# Tuning a minibinder against a stress responsive alpha/beta barrel protein

The target, a stress responsive alpha/beta barrel protein from Bacteroidia: MIKHIVLFKFKEDLPAAEKKSKSEKIKAELEGLINKVETLRKMEVGININPDEDYDLSLVSEFDNMEGLKAYAVHPDHVKAGAGIREILEKRACVDYEV

The starting design, a minibinder of 84 residues: RSEYEELGEILDILTNSVRNSKISDSDKNAALAKIASVRSRREAAGGSESDEEVSSMAEEFLNIYDEYLAGKGADKAFISFLKQ

The predicted pose of the binder on its target:
């Protein structure tokens, strides 16, 4: 099993109301991929509630192997979801690890 | 942002990663020729890409990366951009 974990920080000049609405839309789109991407075993998106922390959004996902993760990366519904994130993204951190 | 614009940005990032890499000039020319072929297909589609075309282009970008850049000390811009 592979865990794929990503943290997203949105652009600092994005208004707080827009951060909130975009976070909710992105969460719905990414979590909806569980029904569209056959290799995706788990998907959870968290919206940060702690004003002392810097990152806005987390993605926690799971795949059987790296082949499944690659299939997710190129999946058209993932590419669509990614386009919206990249428009407002300042920073990304990612770890992939075996469990 | 539209899938047309997203695929274009992916192509630009991949192109820059090839140009900035330490691979041979012959391999750079081969990789850039494959990128140009995909870019022509994207331009021909003109924003009317089907889901199958989007997936096919994204898969070809990953294949170019795997063939020419993976394990060659290339920058991470492309792979980080693709894996969200």
């Amino acid at each position: 099993m592979i865990k794929h974990i990503v943290l997203f920080k949105f652009k600092e000049d994005l208004p707080a109301a827009e951060k909130k609405s975009k976070s909710e839309k992105i969460k719905a789109e990414l979590e909806g991929l569980i029904n569209k991407v056959e290799t995706l075993r788990k998907m959870e998106v968290g919206i940060n509630i702690n004003p002392d922390e810097d990152y806005d959004l987390s993605l926690v996902s799971e795949f059987d192997n790296m082949e499944g993760l690659k299939a997710y990366a190129v999946h058209p519904d993932h590419v669509k979801a990614g386009a919206g994130i990249r428009e407002i993204l300042e920073k990304r951190a990612c770890v992939d690890y075996e469990v | 942002r539209s899938e047309y614009e997203e695929l274009g940005e992916i192509l630009d990032i991949l192109t820059n990663s090839v140009r900035n890499s330490k691979i041979s000039d012959s391999d750079k020319n081969a990789a850039l020729a494959k990128i140009a072929s995909v870019r022509s297909r994207r331009e021909a589609a003109g924003g009317s890409e089907s889901d199958e075309e989007v997936s096919s282009m994204a898969e070809e970008f990953l294949n170019i990366y795997d063939e020419y850049l993976a394990g060659k000390g290339a920058d991470k811009a492309f792979i980080s951009f693709l894996k969200q």

The site spans a helical stretch of the target and neighbouring strands. In binder helix 1, E6 forms a salt bridge with target R86. Helix 3 lies along target K70, V74 and P76, while the end of helix 4 and the tail reach target H4, Y72, H78, R86, R92 and D96.

All structures and binding outcomes here are computer predictions, with nothing measured. Each round mutates the binder and compares the result with the working design, the best one so far.

## Round 1

Problem: What does K to M at position 83, in the tail, do?

Solution: The predicted effect is positive, and M83 enters the working design. Lysine rests against target H4 and pairs with target D96. Methionine instead meets target L69 and A73, keeping the backbone hydrogen bond to target R92. This nonpolar contact seems worth more than the salt bridge.

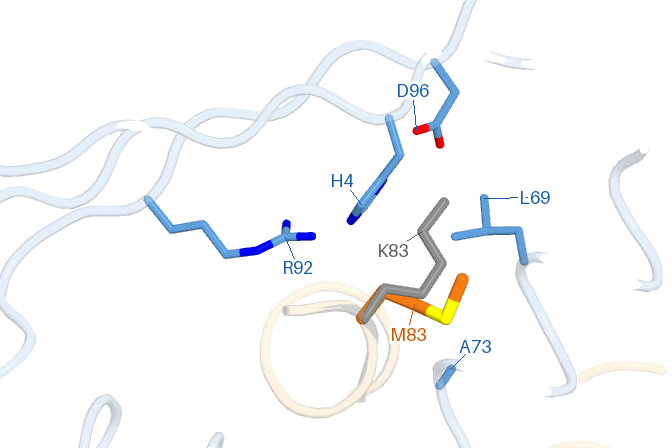
K to M at position 83, with the old side chain gray, the new one orange, and target H4, L69, A73, R92 and D96 blue. Throughout, dashed lines are the polar contacts of just the one model drawn; the text counts only contacts that most of the models share.

## Round 2

Problem: How does S to D at position 80, in helix 4, fare?

Solution: The predicted effect is neutral, so S80 stays. A salt bridge to target R92 replaces a backbone hydrogen bond to the same residue. Elsewhere, binder E3 leaves target K80, and binder D51 escapes the like charge of target D77. Gains and losses may cancel.

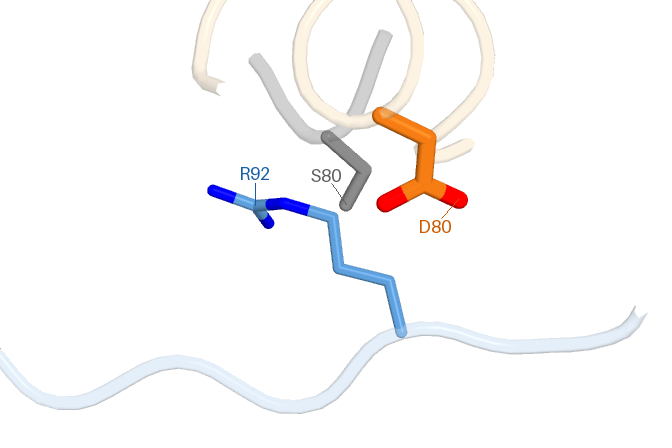
S to D at position 80, beside target R92.

## Round 3

Problem: What about S to W at position 80?

Solution: The predicted effect is negative, and serine remains. Tryptophan leans on target R92, but the backbone hydrogen bond disappears. A bulky ring apparently compensates less well than aspartate's charge does.

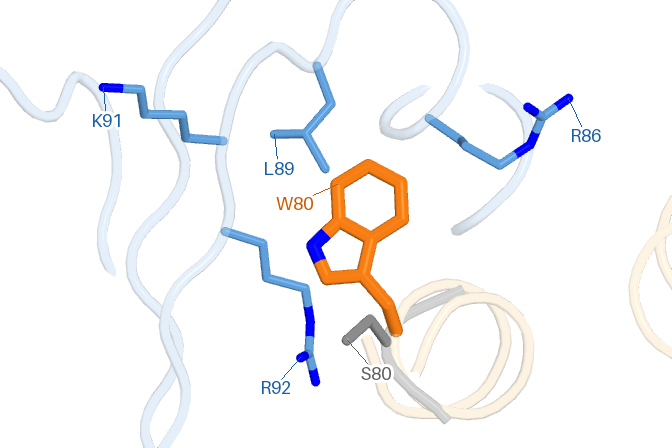
S to W at position 80, with target R86, L89, K91 and R92.

## Round 4

Problem: What follows from V to A at position 54, in helix 3?

Solution: A strongly negative predicted effect leaves V54 in place. Valine sits against target P76 and V79, whereas the alanine variant cannot be placed reliably on the target. Removing two methyl groups probably costs nonpolar packing, at the interface or within the binder.

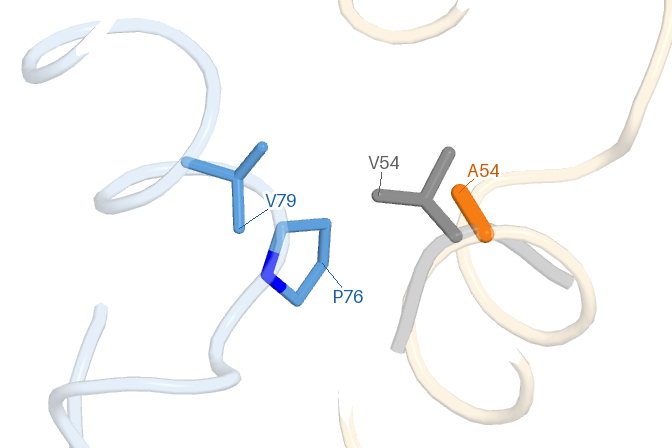
V to A at position 54, overlaid on the earlier design's pose, with target P76 and V79.

## Round 5

Problem: What happens with D to E at position 66 in helix 3, L to V at position 82 in helix 4, and M to K at position 83 in the tail?

Solution: Together their predicted effect is strongly negative, and none is kept. In the working design, D66 pairs with target K70, L82 grazes target A73, H78 and R86, and M83 meets target L69 and A73. The variant has no dependable binding arrangement. Restoring lysine reverses round 1, but the mutations' shares of the loss cannot be separated.

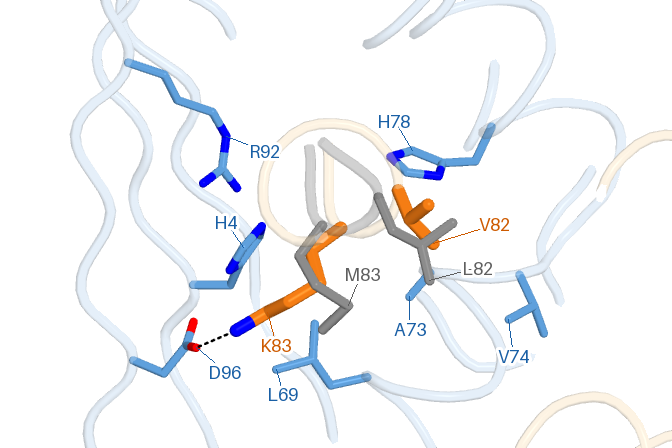
M to K at position 83 and L to V at position 82, with target residues including H4, L69, A73, H78 and D96.

## Round 6

Problem: How does the design respond to D to L at position 51, in helix 3?

Solution: The prediction is essentially unchanged, and D51 stays. Either side chain touches target P76, and leucine removes a negative charge near target D77. Binder Q84 gains target F8, but binder R1 and E3 lose target A83 and K80, respectively, which may offset any relief from repulsion.

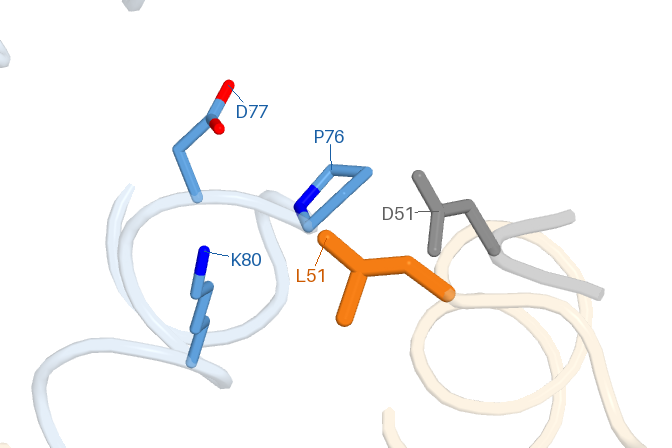
D to L at position 51, with the old binder overlaid on the new pose beside target P76, D77 and K80.

## Round 7

Problem: What comes of S to T at position 55, E to D at position 59 and L to Y at position 62, all in helix 3?

Solution: The set is dropped after a strongly negative predicted effect. Beforehand, S55 contacts target P76, E59 skims target V74, and L62 lies against target K70 and V74. Afterwards the binder's placement is uncertain. Threonine's branch or tyrosine's ring might crowd this face, though no single mutation can be blamed.

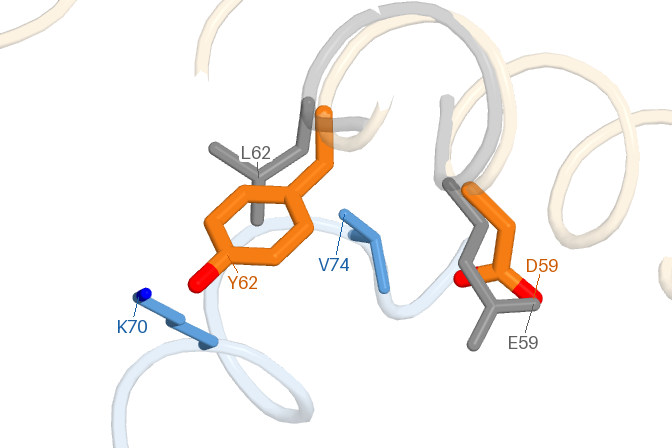
L to Y at position 62 and E to D at position 59, overlaid on the earlier design's pose, with target K70 and V74.

## Round 8

Problem: What does M to H at position 83 do in the tail?

Solution: Its predicted effect is negative, so methionine stays. No trustworthy pose emerges to show histidine's contacts. Its rigid, polar ring plausibly suits target L69 and A73 less well than a flexible, nonpolar chain.

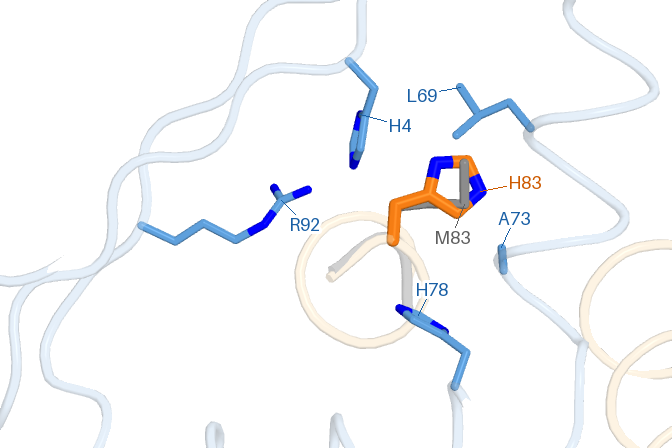
M to H at position 83, with target H4, L69, A73, H78 and R92.

## Round 9

Problem: How does E to K at position 6, in helix 1, turn out?

Solution: The predicted effect is large and negative, and E6 is retained. Glutamate contacts target A83 and forms a salt bridge with target R86. With lysine, the binder has no clear placement, probably because a positive charge now faces the arginine and attraction becomes repulsion.

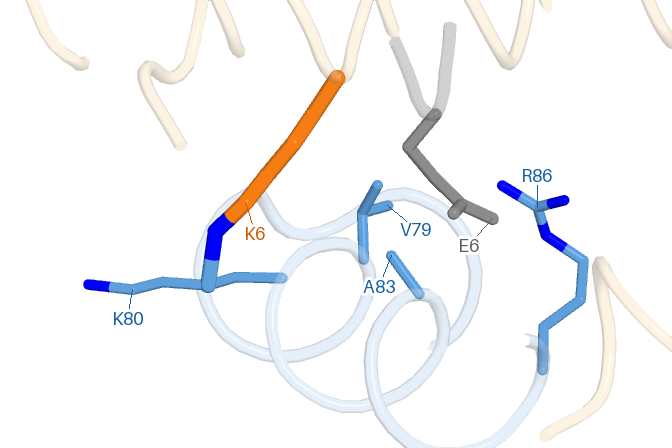
E to K at position 6, with target V79, K80, A83 and R86.

## Round 10

Problem: What does E to D at position 59, in helix 3, do alone?

Solution: The predicted effect is negative, and the mutation is set aside. Aspartate keeps the charge on a chain one carbon shorter, and both residues only brush target V74. The contacts do not explain the loss, although aspartate's lower preference for helices might.

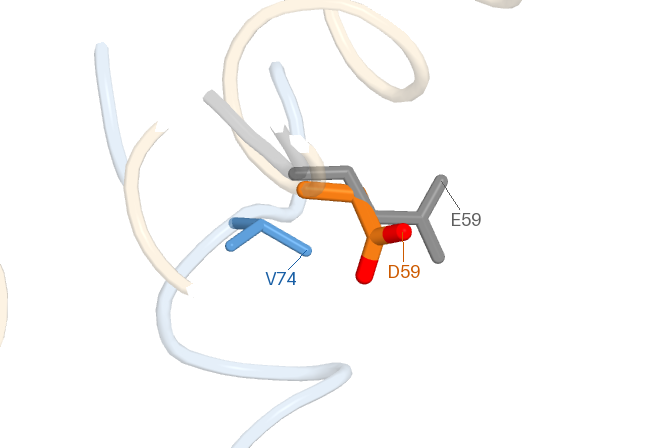
E to D at position 59, near target V74.

## Round 11

Problem: What is the result of E to I at position 49, in the loop before helix 3?

Solution: With a positive predicted effect, I49 joins the working design. Neither residue makes a lasting contact with the target. Binder R1 leaves target A83, and binder D51 is no longer near target D77, but both changes also accompany the neutral round 6. The contacts leave this gain unexplained.

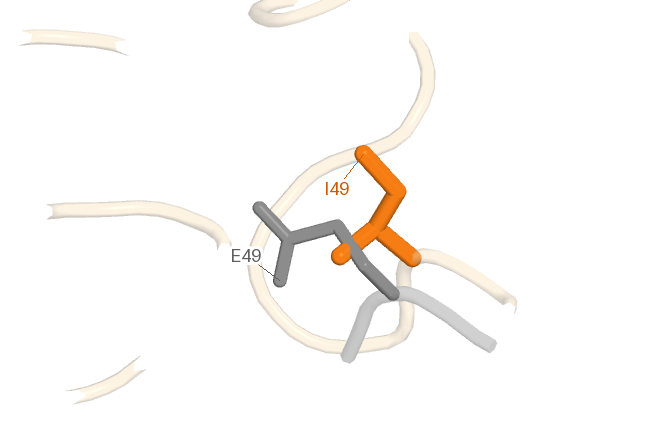
E to I at position 49, with no target residue close enough to draw.

## Round 12

Problem: How does I to M at position 10, in helix 1, compare?

Solution: The predicted effect is strongly positive, and M10 is carried forward. Isoleucine has no consistent target contact, while methionine reaches target V79. Binder E59 also settles against target V74, and binder Q84 against target F8. The longer, unbranched chain seems to close a nonpolar gap and may seat the whole binder better.

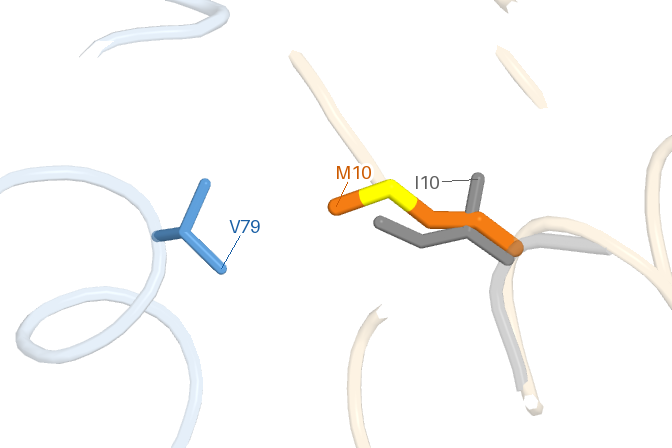
I to M at position 10, beside target V79.

## Round 13

Problem: What about E to M at position 59, in helix 3?

Solution: The predicted effect is neutral, so the working design is unchanged. Methionine keeps the contact with target V74 and adds target K70, but binder L62 loses its hold on that valine. Packing appears to be redistributed with little net gain.

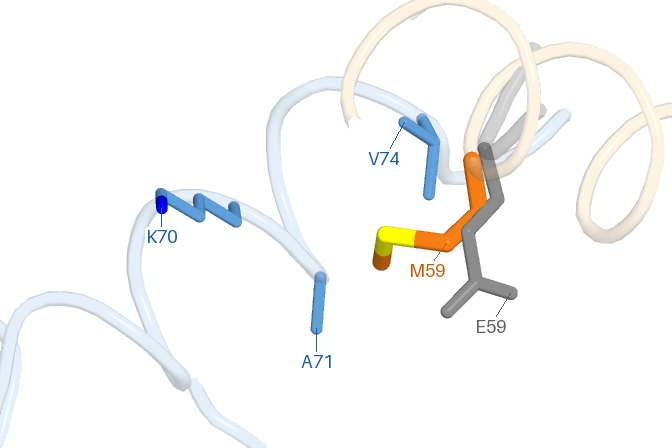
E to M at position 59, with target K70, A71 and V74.

## Round 14

Problem: What happens with L to S at position 62, in helix 3?

Solution: Leucine stays, as the predicted effect is strongly negative. It lies against target K70 and V74, which serine hardly reaches. A small polar group probably cannot cover the surface offered by the valine and the lysine's hydrocarbon stem.

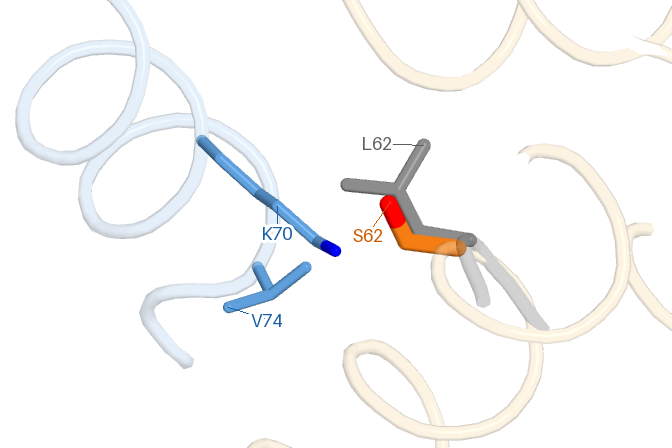
L to S at position 62, with target K70 and V74.

## Round 15

Problem: How does E to L at position 3, in helix 1, fare?

Solution: The prediction holds about level, and the mutation is not adopted in this round. Leucine keeps the contact with target K80 and adds target V79. The extra packing may only balance the loss of a negative charge near the lysine.

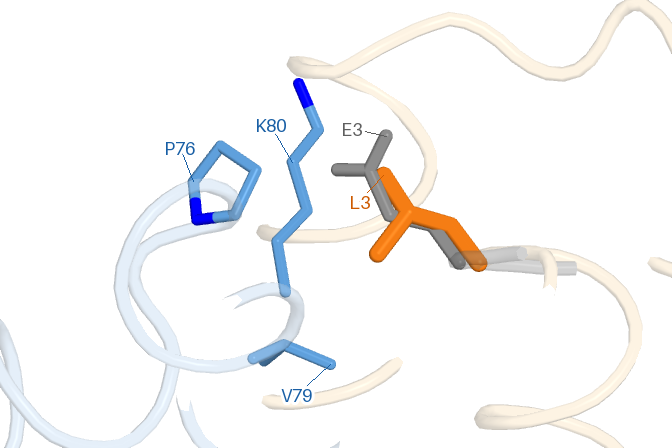
E to L at position 3, with target P76, V79 and K80.

## Round 16

Problem: What comes of combining E to L at position 3, E to M at position 59 and, in helix 4, I to W at position 79?

Solution: The predicted effect is positive, and all three enter the working design. L3 adds target V79 and M59 adds target K70, as each does alone. Binder I79 only grazes target R92, and W79 just as lightly meets target M66 and D96.

Binder Q84 gains a backbone hydrogen bond to target H4 and contact with target G82. Meanwhile, binder V54, L62 and M83 lose target P76, V74 and L69, respectively. The first two mutations are neutral singly, but tryptophan is never tested alone, so the gain could come from it or from the combination.

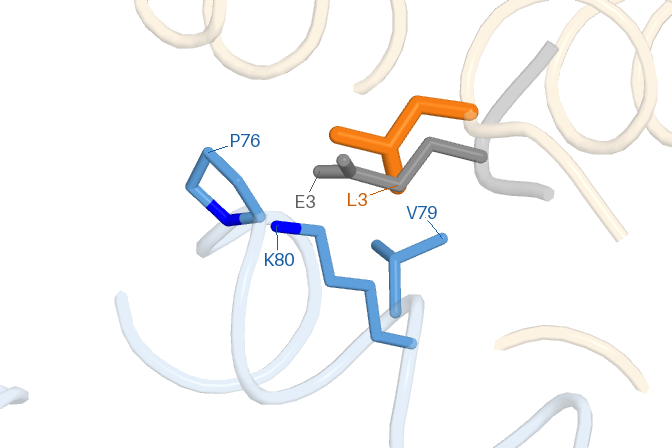
E to L at position 3 in the combined variant, with target P76, V79 and K80.

## Round 17

Problem: What does L to G at position 82, in helix 4, do?

Solution: The predicted effect is strongly negative, and L82 remains. Glycine trades packing against target A73 for a backbone hydrogen bond to target H78. Binder V54, W79 and M83 pick up contacts, but binder E6 and M10 lose target V79, and binder F81 no longer rests on target R86. Glycine may loosen the helix end and shift the wider interface.

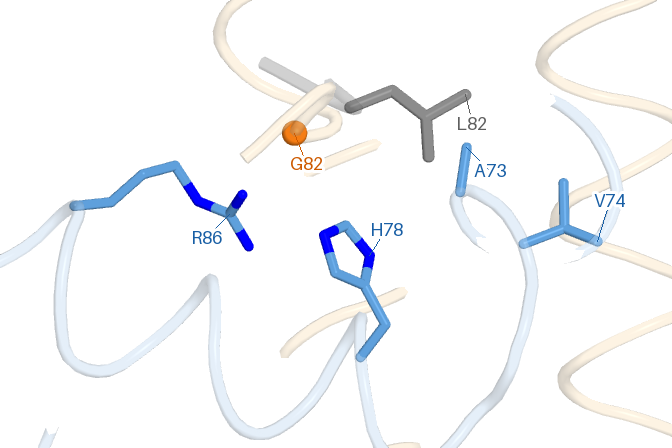
L to G at position 82, with target A73, V74, H78 and R86.

## Round 18

Problem: How does Q to N at position 84, at the tail's tip, compare?

Solution: The predicted effect is neutral, so Q84 stays. Asparagine keeps the contact with target F8 and the backbone hydrogen bonds to target Y72 and H78. It gives up target H4 and G82 but hydrogen bonds to target R92, apparently an even exchange.

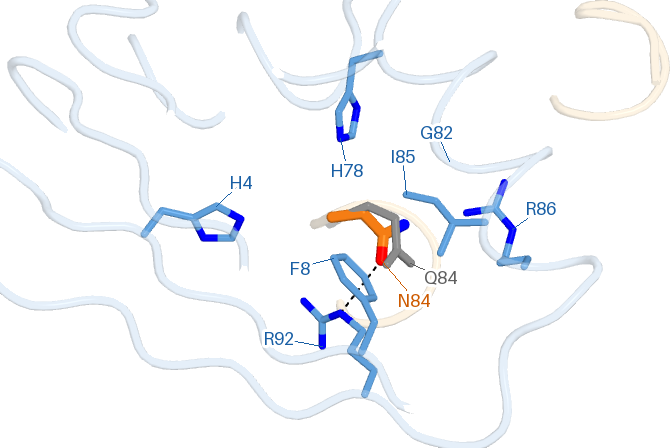
Q to N at position 84, with target residues including H4, F8, H78, G82 and R92.

## What this target wants from a binder

The best design comes from round 16 and is predicted to bind far better than the start. It carries L3, M10, I49, M59, W79 and M83.

Its sequence: RSLYEELGEMLDILTNSVRNSKISDSDKNAALAKIASVRSRREAAGGSISDEEVSSMAMEFLNIYDEYLAGKGADKAFWSFLMQ

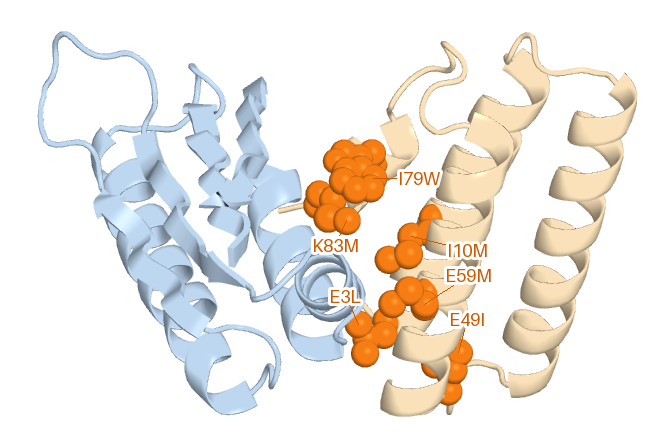
The whole final complex, with the target pale blue, the binder pale orange and side chains that differ from the start as orange spheres.

The predictions favor nonpolar packing along the target's helical surface, flanked by salt bridges from binder E6 to target R86 and from binder D66 to target K70. Methionine is the preferred residue tried at position 10, where it reaches target V79, and at position 83, beside target A73. Leucine suits position 62 against target K70 and position 82 against target A73, and valine is favored over alanine at position 54.

Binder F81, M83 and Q84 secure the chain's end through backbone hydrogen bonds, and position 84 accepts either amide side chain. Position 59 takes glutamate or methionine more readily than aspartate. L3, M59 and W79 are favored as a group, and I49 is favored without any steady target contact.

The predictions argue against shrinking the nonpolar side chains at binder positions 54, 62 and 82, reversing the charge at position 6, or placing tryptophan at position 80 or histidine at position 83.